Biochemist: Our target is a bacterial thymidylate kinase, the enzyme that phosphorylates dTMP.

Its sequence is MDHRMGPVIIPGVPDEEMPGKLIVLEGTDGVGRSTQMRLLRNWLESSGLAVYDTGLTRGRLAGSHIQQAKEGHTMGRRTQALFYATDFADRLEREIIPAMRAGYVVLTDRYVYSLMARAAVRGMEPEWVRKLYAFAPTPDVVLYLRITLGKLVPRVLASGGFDYWESGMDYRREATLYSAFVKHQAALLEQFEQLAQEHEFRVVNAEQPIRKVFDDLQEHVTDVVSEMVEAHQMSDFVAPAMPQPPAVQHDRSEVAESLRDLLSSLLEDGSAEDRSAEKGT

The starting minibinder, of 70 residues, is MSKKEEREKRRKKRKEENKKIFKKELDYIFEKFEKNGESYYVLFKDLLLFGMKMEKVNDIEEEIDRLEDE

A model of the two together, with the target as the first chain:
Amino acid sequence: MDHRMGPVIIPGVPDEEMPGKLIVLEGTDGVGRSTQMRLLRNWLESSGLAVYDTGLTRGRLAGSHIQQAKEGHTMGRRTQALFYATDFADRLEREIIPAMRAGYVVLTDRYVYSLMARAAVRGMEPEWVRKLYAFAPTPDVVLYLRITLGKLVPRVLASGGFDYWESGMDYRREATLYSAFVKHQAALLEQFEQLAQEHEFRVVNAEQPIRKVFDDLQEHVTDVVSEMVEAHQMSDFVAPAMPQPPAVQHDRSEVAESLRDLLSSLLEDGSAEDRSAEKGT
Amino acid sequence: MSKKEEREKRRKKRKEENKKIFKKELDYIFEKFEKNGESYYVLFKDLLLFGMKMEKVNDIEEEIDRLEDE
Repeated sequence: MDHRMGPVIIPGVPDEEMPGKLIVLEGTDGVGRSTQMRLLRNWLESSGLAVYDTGLTRGRLAGSHIQQAKEGHTMGRRTQALFYATDFADRLEREIIPAMRAGYVVLTDRYVYSLMARAAVRGMEPEWVRKLYAFAPTPDVVLYLRITLGKLVPRVLASGGFDYWESGMDYRREATLYSAFVKHQAALLEQFEQLAQEHEFRVVNAEQPIRKVFDDLQEHVTDVVSEMVEAHQMSDFVAPAMPQPPAVQHDRSEVAESLRDLLSSLLEDGSAEDRSAEKGT
Repeated sequence: MSKKEEREKRRKKRKEENKKIFKKELDYIFEKFEKNGESYYVLFKDLLLFGMKMEKVNDIEEEIDRLEDE
């Protein structure tokens, strides 16, 4: 059954309460996120809950105006971060918020924490990145699939299935590409560990068998959705509004002030902050 | 004043003028967001376009400086 949310029928009426739940699954490549997302979705639906699954790879920032402005231009690090923030804001306002207001369990494959980690490994200042994404709603739970570098690398290589063996270019099996990949993954893992401490992620050992990982995830998700399951069983038409602090819709003036200060600092730095050293110009 | 000193003075003036223009544009973007109740998507889209514009201007100024120094 297609659970895609249709247009929201309540235009112009702000709802500070969001009866839905926002469940985030985070981690590097190679930890089995897609498998666990599928298992979680099926389980939650079998429990009678409406589930809306989404993720960072499902966003489509395709506006022709942005594409035209980008044509022929190599974006600097901060502008790239604004690009990803724009894409996230679009997904947030078109998919996540409406689903939350409609009482869905929103299950997302990655969230702002992946975006923050990617920015941090490229050398962006942590406070700059935190302020950039301060507008994002706080999830009801963040599930972090933890893995060690030694387990991650073989899994990604095995699942990558690169066709470079098909190439006639024997000399292109350089350790440099492999070394860059390993260093990048190590840096991402470090950033996820810092984010997990800062944002109190629920950590699950991804090196376990798929079933054990799923069992651990289920335990954490059950804590989040138990009231919804009970309410659904008592009333099919109206999910009770669950009062929450309005942290999901942060004060617009505070967000705007923080972002203005953030962007004003770019004017003072003159964008000289190591843009010339970045690969990929 | 030498020609080198005149170039450096012009570059400093242009940099300061550009900073003032960008500051006005940035102020307008946030005033629009706050006063018009615009979505976060619109705000970030405006900031993204602003960032690319600033980078393009800086690239042009750098190219001019390089050509003058030849």

Where does it sit?

Structural biologist: Its two helices cover a mostly helical site, including target residues A69 to E93, F135 and a stretch beginning at R252. All structures and binding outcomes here are computed, not measured.

Biochemist: What does the first round, D27→N/D59→A in the binder, do?

Structural biologist: It gives a predicted loss. In helix 1, D27's salt bridge with target R260 becomes a hydrogen bond, while position 59 in helix 2 loses a glancing contact with target H73. Removing charge may be the cost, but neither substitution is isolated.

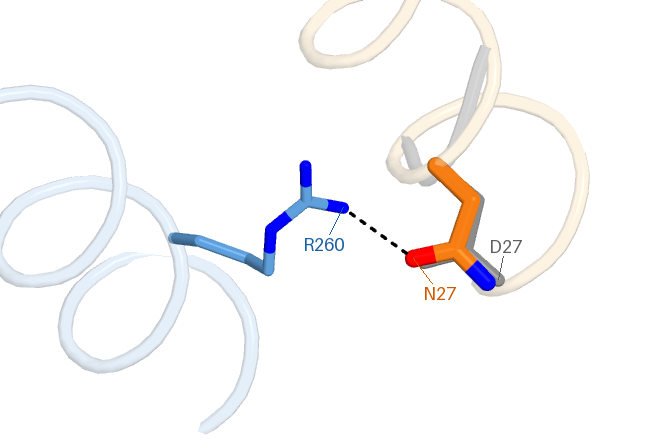
D27→N beside target R260, with the old side chain gray, the new one orange and target residues blue. In every panel, a dashed line is a polar contact in that particular model; the description keeps to bonds found in a majority of the models.

Biochemist: And F30→L?

Structural biologist: It is predicted to be neutral, so we keep the starting design. This helix 1 leucine holds target A256 and R260 but loses L259. Neighboring contacts also shift, perhaps compensating.

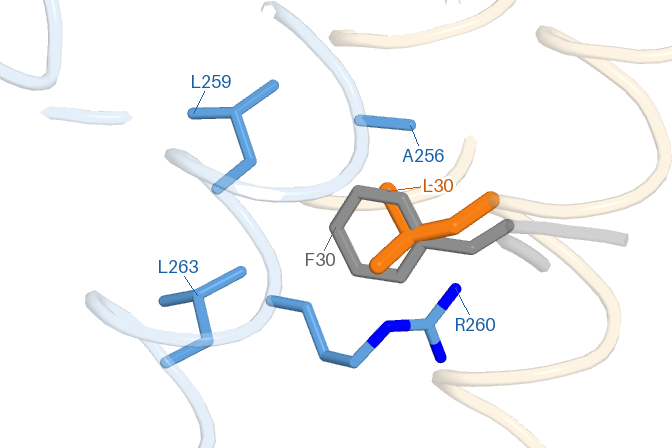
F30→L with target A256, L259, R260 and L263.

Biochemist: What about F50→W/N58→Q in helix 2?

Structural biologist: That is a predicted gain, and both enter the working design. F50 only grazes target L267, whereas tryptophan lies against L263 and L267. Position 58 has no lasting contact either way, so the larger ring covering these leucines is the likely, though unproven, explanation.

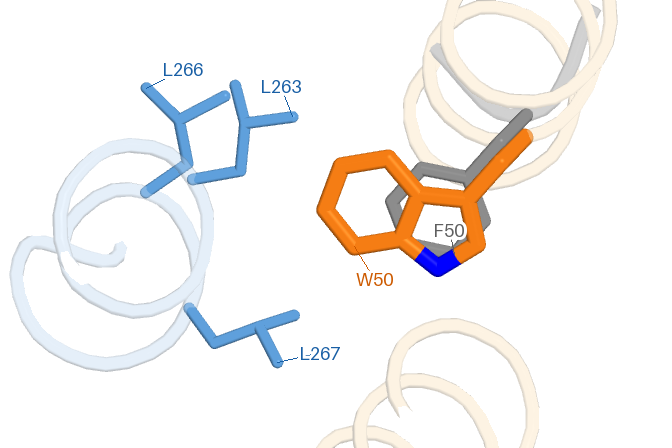
F50→W with target L263, L266 and L267.

Biochemist: How does F33→D/G51→L fare?

Structural biologist: It brings a large predicted loss. Beforehand, F33 in helix 1 rests on target R252 and A256, and G51 in helix 2 skims target T79. The variant cannot be placed reliably, so lost aromatic packing and crowding by leucine are only guesses.

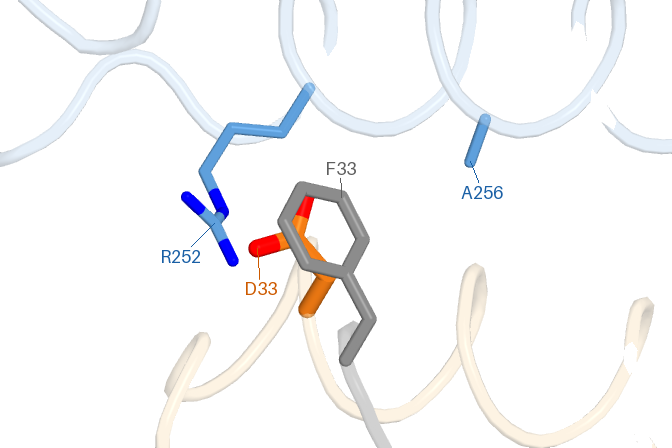
F33→D, laid onto the earlier design's pose, with target R252 and A256.

Biochemist: What happens with F22→L?

Structural biologist: It is predicted to bind better and joins the working design. By now F22, in helix 1, only brushes target L267. Leucine settles against it, and binder M54 picks up target L266 and L267, suggesting a closer hydrophobic fit.

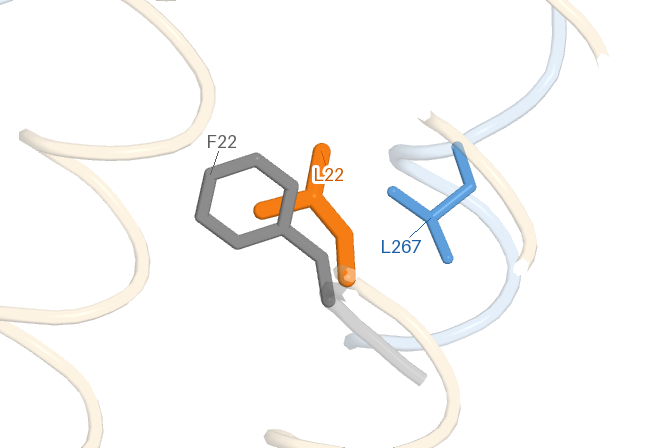
F22→L beside target L267.

Biochemist: And M54→V?

Structural biologist: That is predicted to destabilize the complex. Valine keeps target L267 but loses L266, although binder W50 now reaches it. Methionine's length probably suits this patch, and a beta-branched residue may also be less comfortable in helix 2.

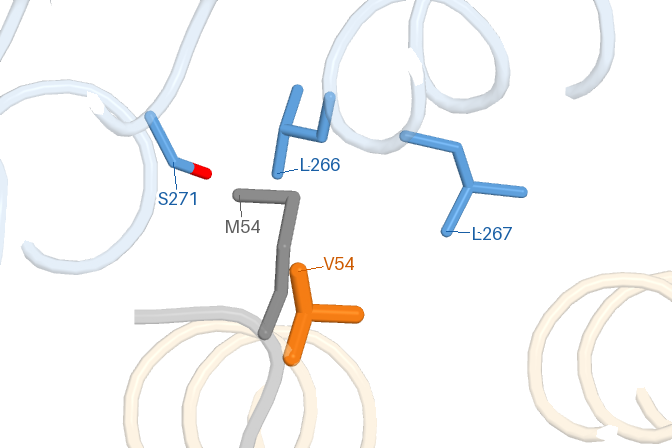
M54→V with target L266, L267 and S271.

Biochemist: What does K23→Q do in helix 1?

Structural biologist: Predicted binding is essentially unchanged, so lysine stays. Both residues lean on target L267. Glutamine adds a hydrogen bond to target S264, which may merely replace one with water.

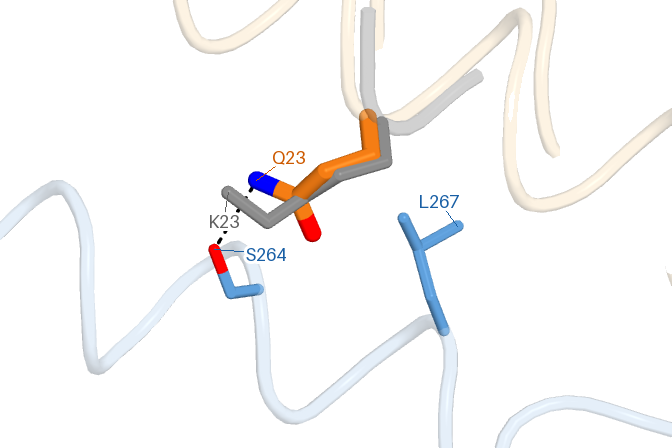
K23→Q with target S264 and L267.

Biochemist: And F44→M in helix 2?

Structural biologist: It is predicted to be neutral and is not kept. Methionine preserves the contacts with target A85, T86, F135 and L259 and adds L132, while a few contacts elsewhere slip. A flexible hydrophobic chain can apparently replace the ring.

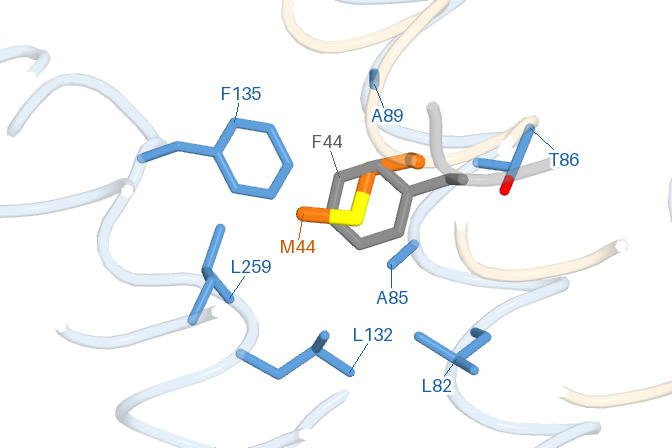
F44→M among target L82, A85, T86, A89, L132, F135 and L259.

Biochemist: How about D27→N/L48→F?

Structural biologist: The pair is predicted to be deleterious. In helix 2, phenylalanine retains leucine's contacts with target T79, L82 and F83 and adds M75, but binder K23, Y41 and W50 lose packing. Position 27 again gives up its salt bridge to target R260. That makes D27→N a suspect in both its rounds, though it never appears alone.

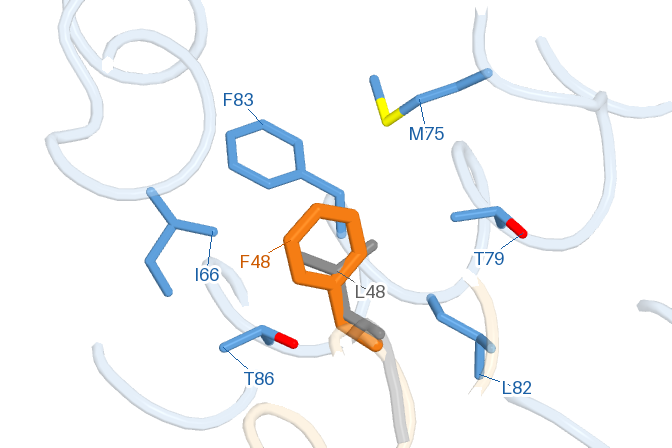
L48→F with target I66, M75, T79, L82, F83 and T86.

Biochemist: What comes of F30→I/F33→I?

Structural biologist: It is predicted to bind far worse. Position 30 loses target L263, while position 33 loses target A256 and its backbone hydrogen bond to R252. Since position 30 tolerates leucine, I suspect the loss of F33, but beta-branched isoleucine could fit poorly at either place in helix 1.

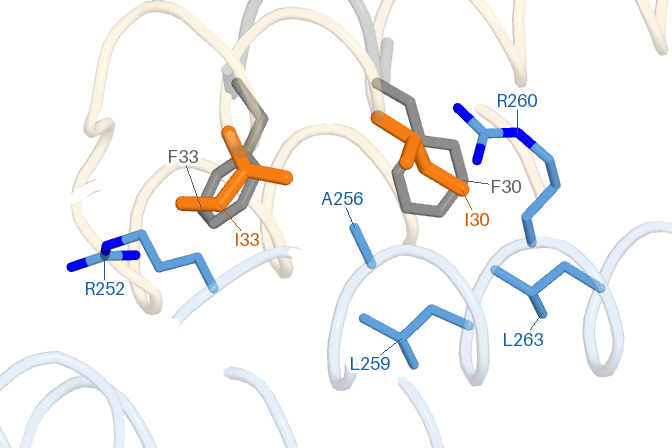
F30→I/F33→I with target R252, A256, L259, R260 and L263.

Biochemist: And G37→K/F44→W?

Structural biologist: A predicted loss follows. Position 37, in the loop, hardly meets target R252 either way. Tryptophan adds target L82, A89 and L132, but binder Y40 and Y41 lose their backbone hydrogen bonds to target E93. The bulkier ring may displace the start of helix 2, or the loop may need glycine's flexibility.

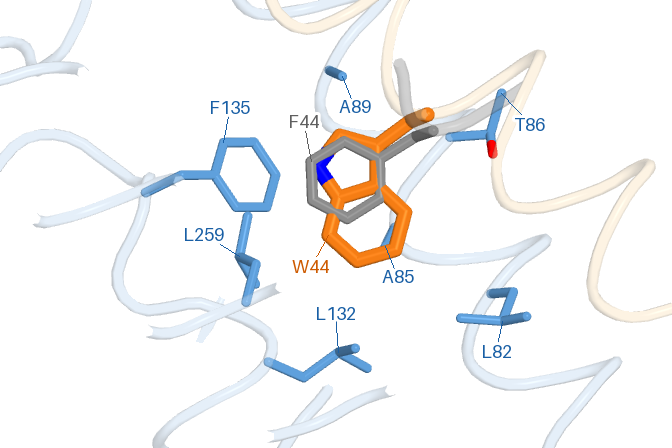
F44→W among target L82, A85, T86, A89, L132, F135 and L259.

Biochemist: What about I60→E?

Structural biologist: It makes no appreciable difference to predicted binding, and isoleucine remains. Neither residue steadily contacts the target from this part of helix 2, which probably explains the indifference.

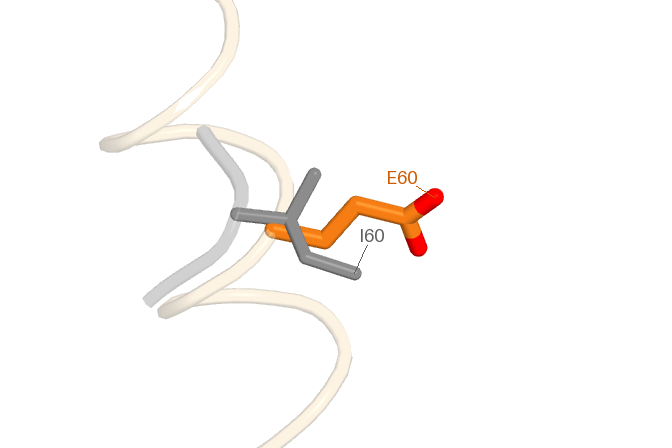
I60→E, with no target residue near enough to draw.

Biochemist: And M52→L?

Structural biologist: This substitution is predicted to be neutral, so methionine stays. Leucine, in helix 2, still covers target H73 and M75 and trades A69 for T79, seemingly an even exchange of packing.

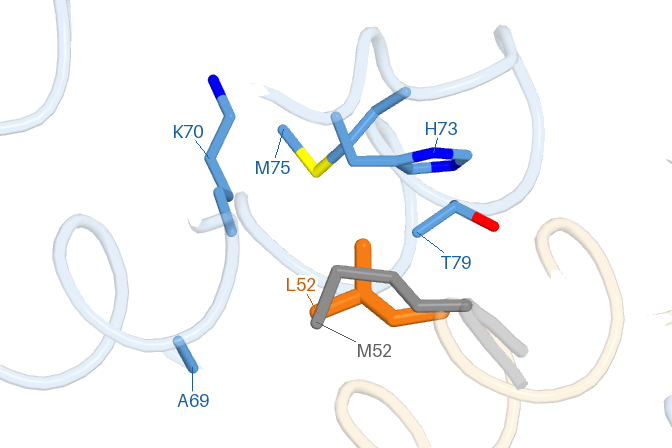
M52→L with target A69, K70, H73, M75 and T79.

Biochemist: How does E34→V/I60→E compare?

Structural biologist: There is no clear predicted gain or loss, and neither is retained. E34 in helix 1 rests on target A256, whereas valine only skirts R252, S253 and A256. Position 60 still has no steady partner, so E34's packing appears dispensable.

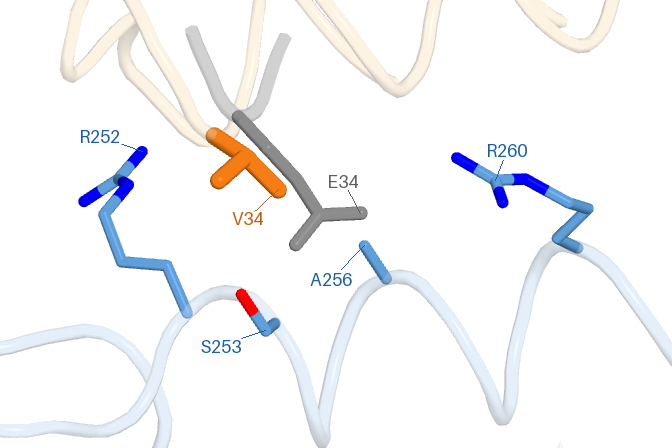
E34→V with target R252, S253, A256 and R260.

Biochemist: What does E55→D do?

Structural biologist: It is predicted to bind about as well, leaving the working design unchanged. The shorter acid in helix 2 loses target H73, M75 and R275 but keeps hydrogen bonds to T79 and the G76 backbone, which may be the ones that matter.

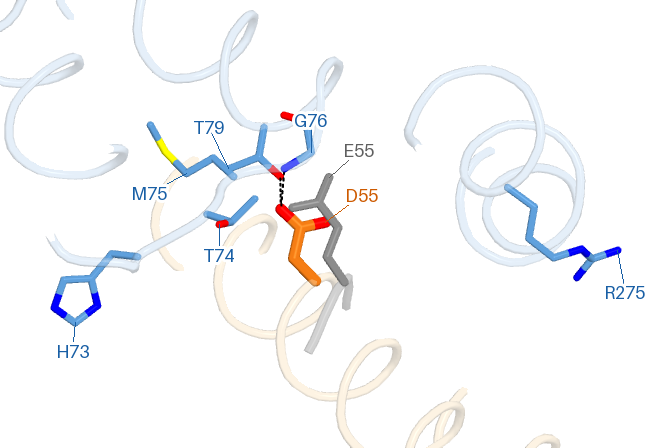
E55→D with target H73, T74, M75, G76, T79 and R275.

Biochemist: Which design is best overall?

Structural biologist: The one carrying F22→L/F50→W/N58→Q, which is predicted to bind far better than the start.

Its sequence is MSKKEEREKRRKKRKEENKKILKKELDYIFEKFEKNGESYYVLFKDLLLWGMKMEKVQDIEEEIDRLEDE

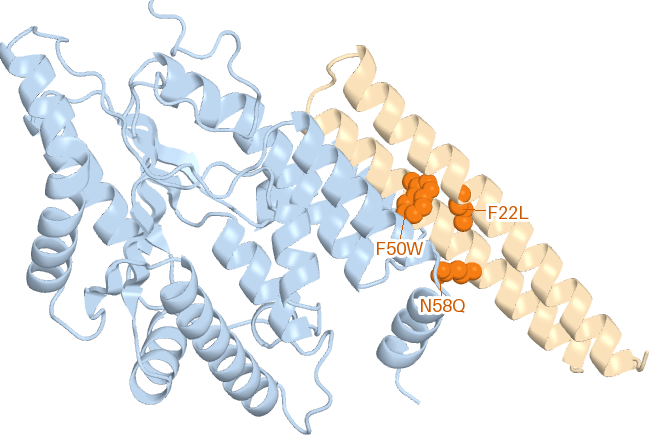
The final complex, with the target pale blue, the binder pale orange and side chains that differ from the start as orange spheres.

Biochemist: So what does this target want from a binder?

Structural biologist: The predictions favor well-fitted hydrophobic cover over target L263, L266 and L267, from binder leucine at 22, tryptophan at 50 and methionine at 54. They also favor keeping the binder's aromatic F33 against target R252 and A256, acidic D27 beside target R260, and L48 on target L82 and F83. The evidence for 27, 33, 48 and 50 comes from paired substitutions.

Binder positions 30, 44 and 52 accept some other hydrophobic side chains, and 55 accepts either acid. The predictions argue against shortening M54 to valine, putting isoleucine at both 30 and 33 and, more tentatively, adding bulk at 44, 48 or 51 or disturbing the backbone hydrogen bonds to target E93.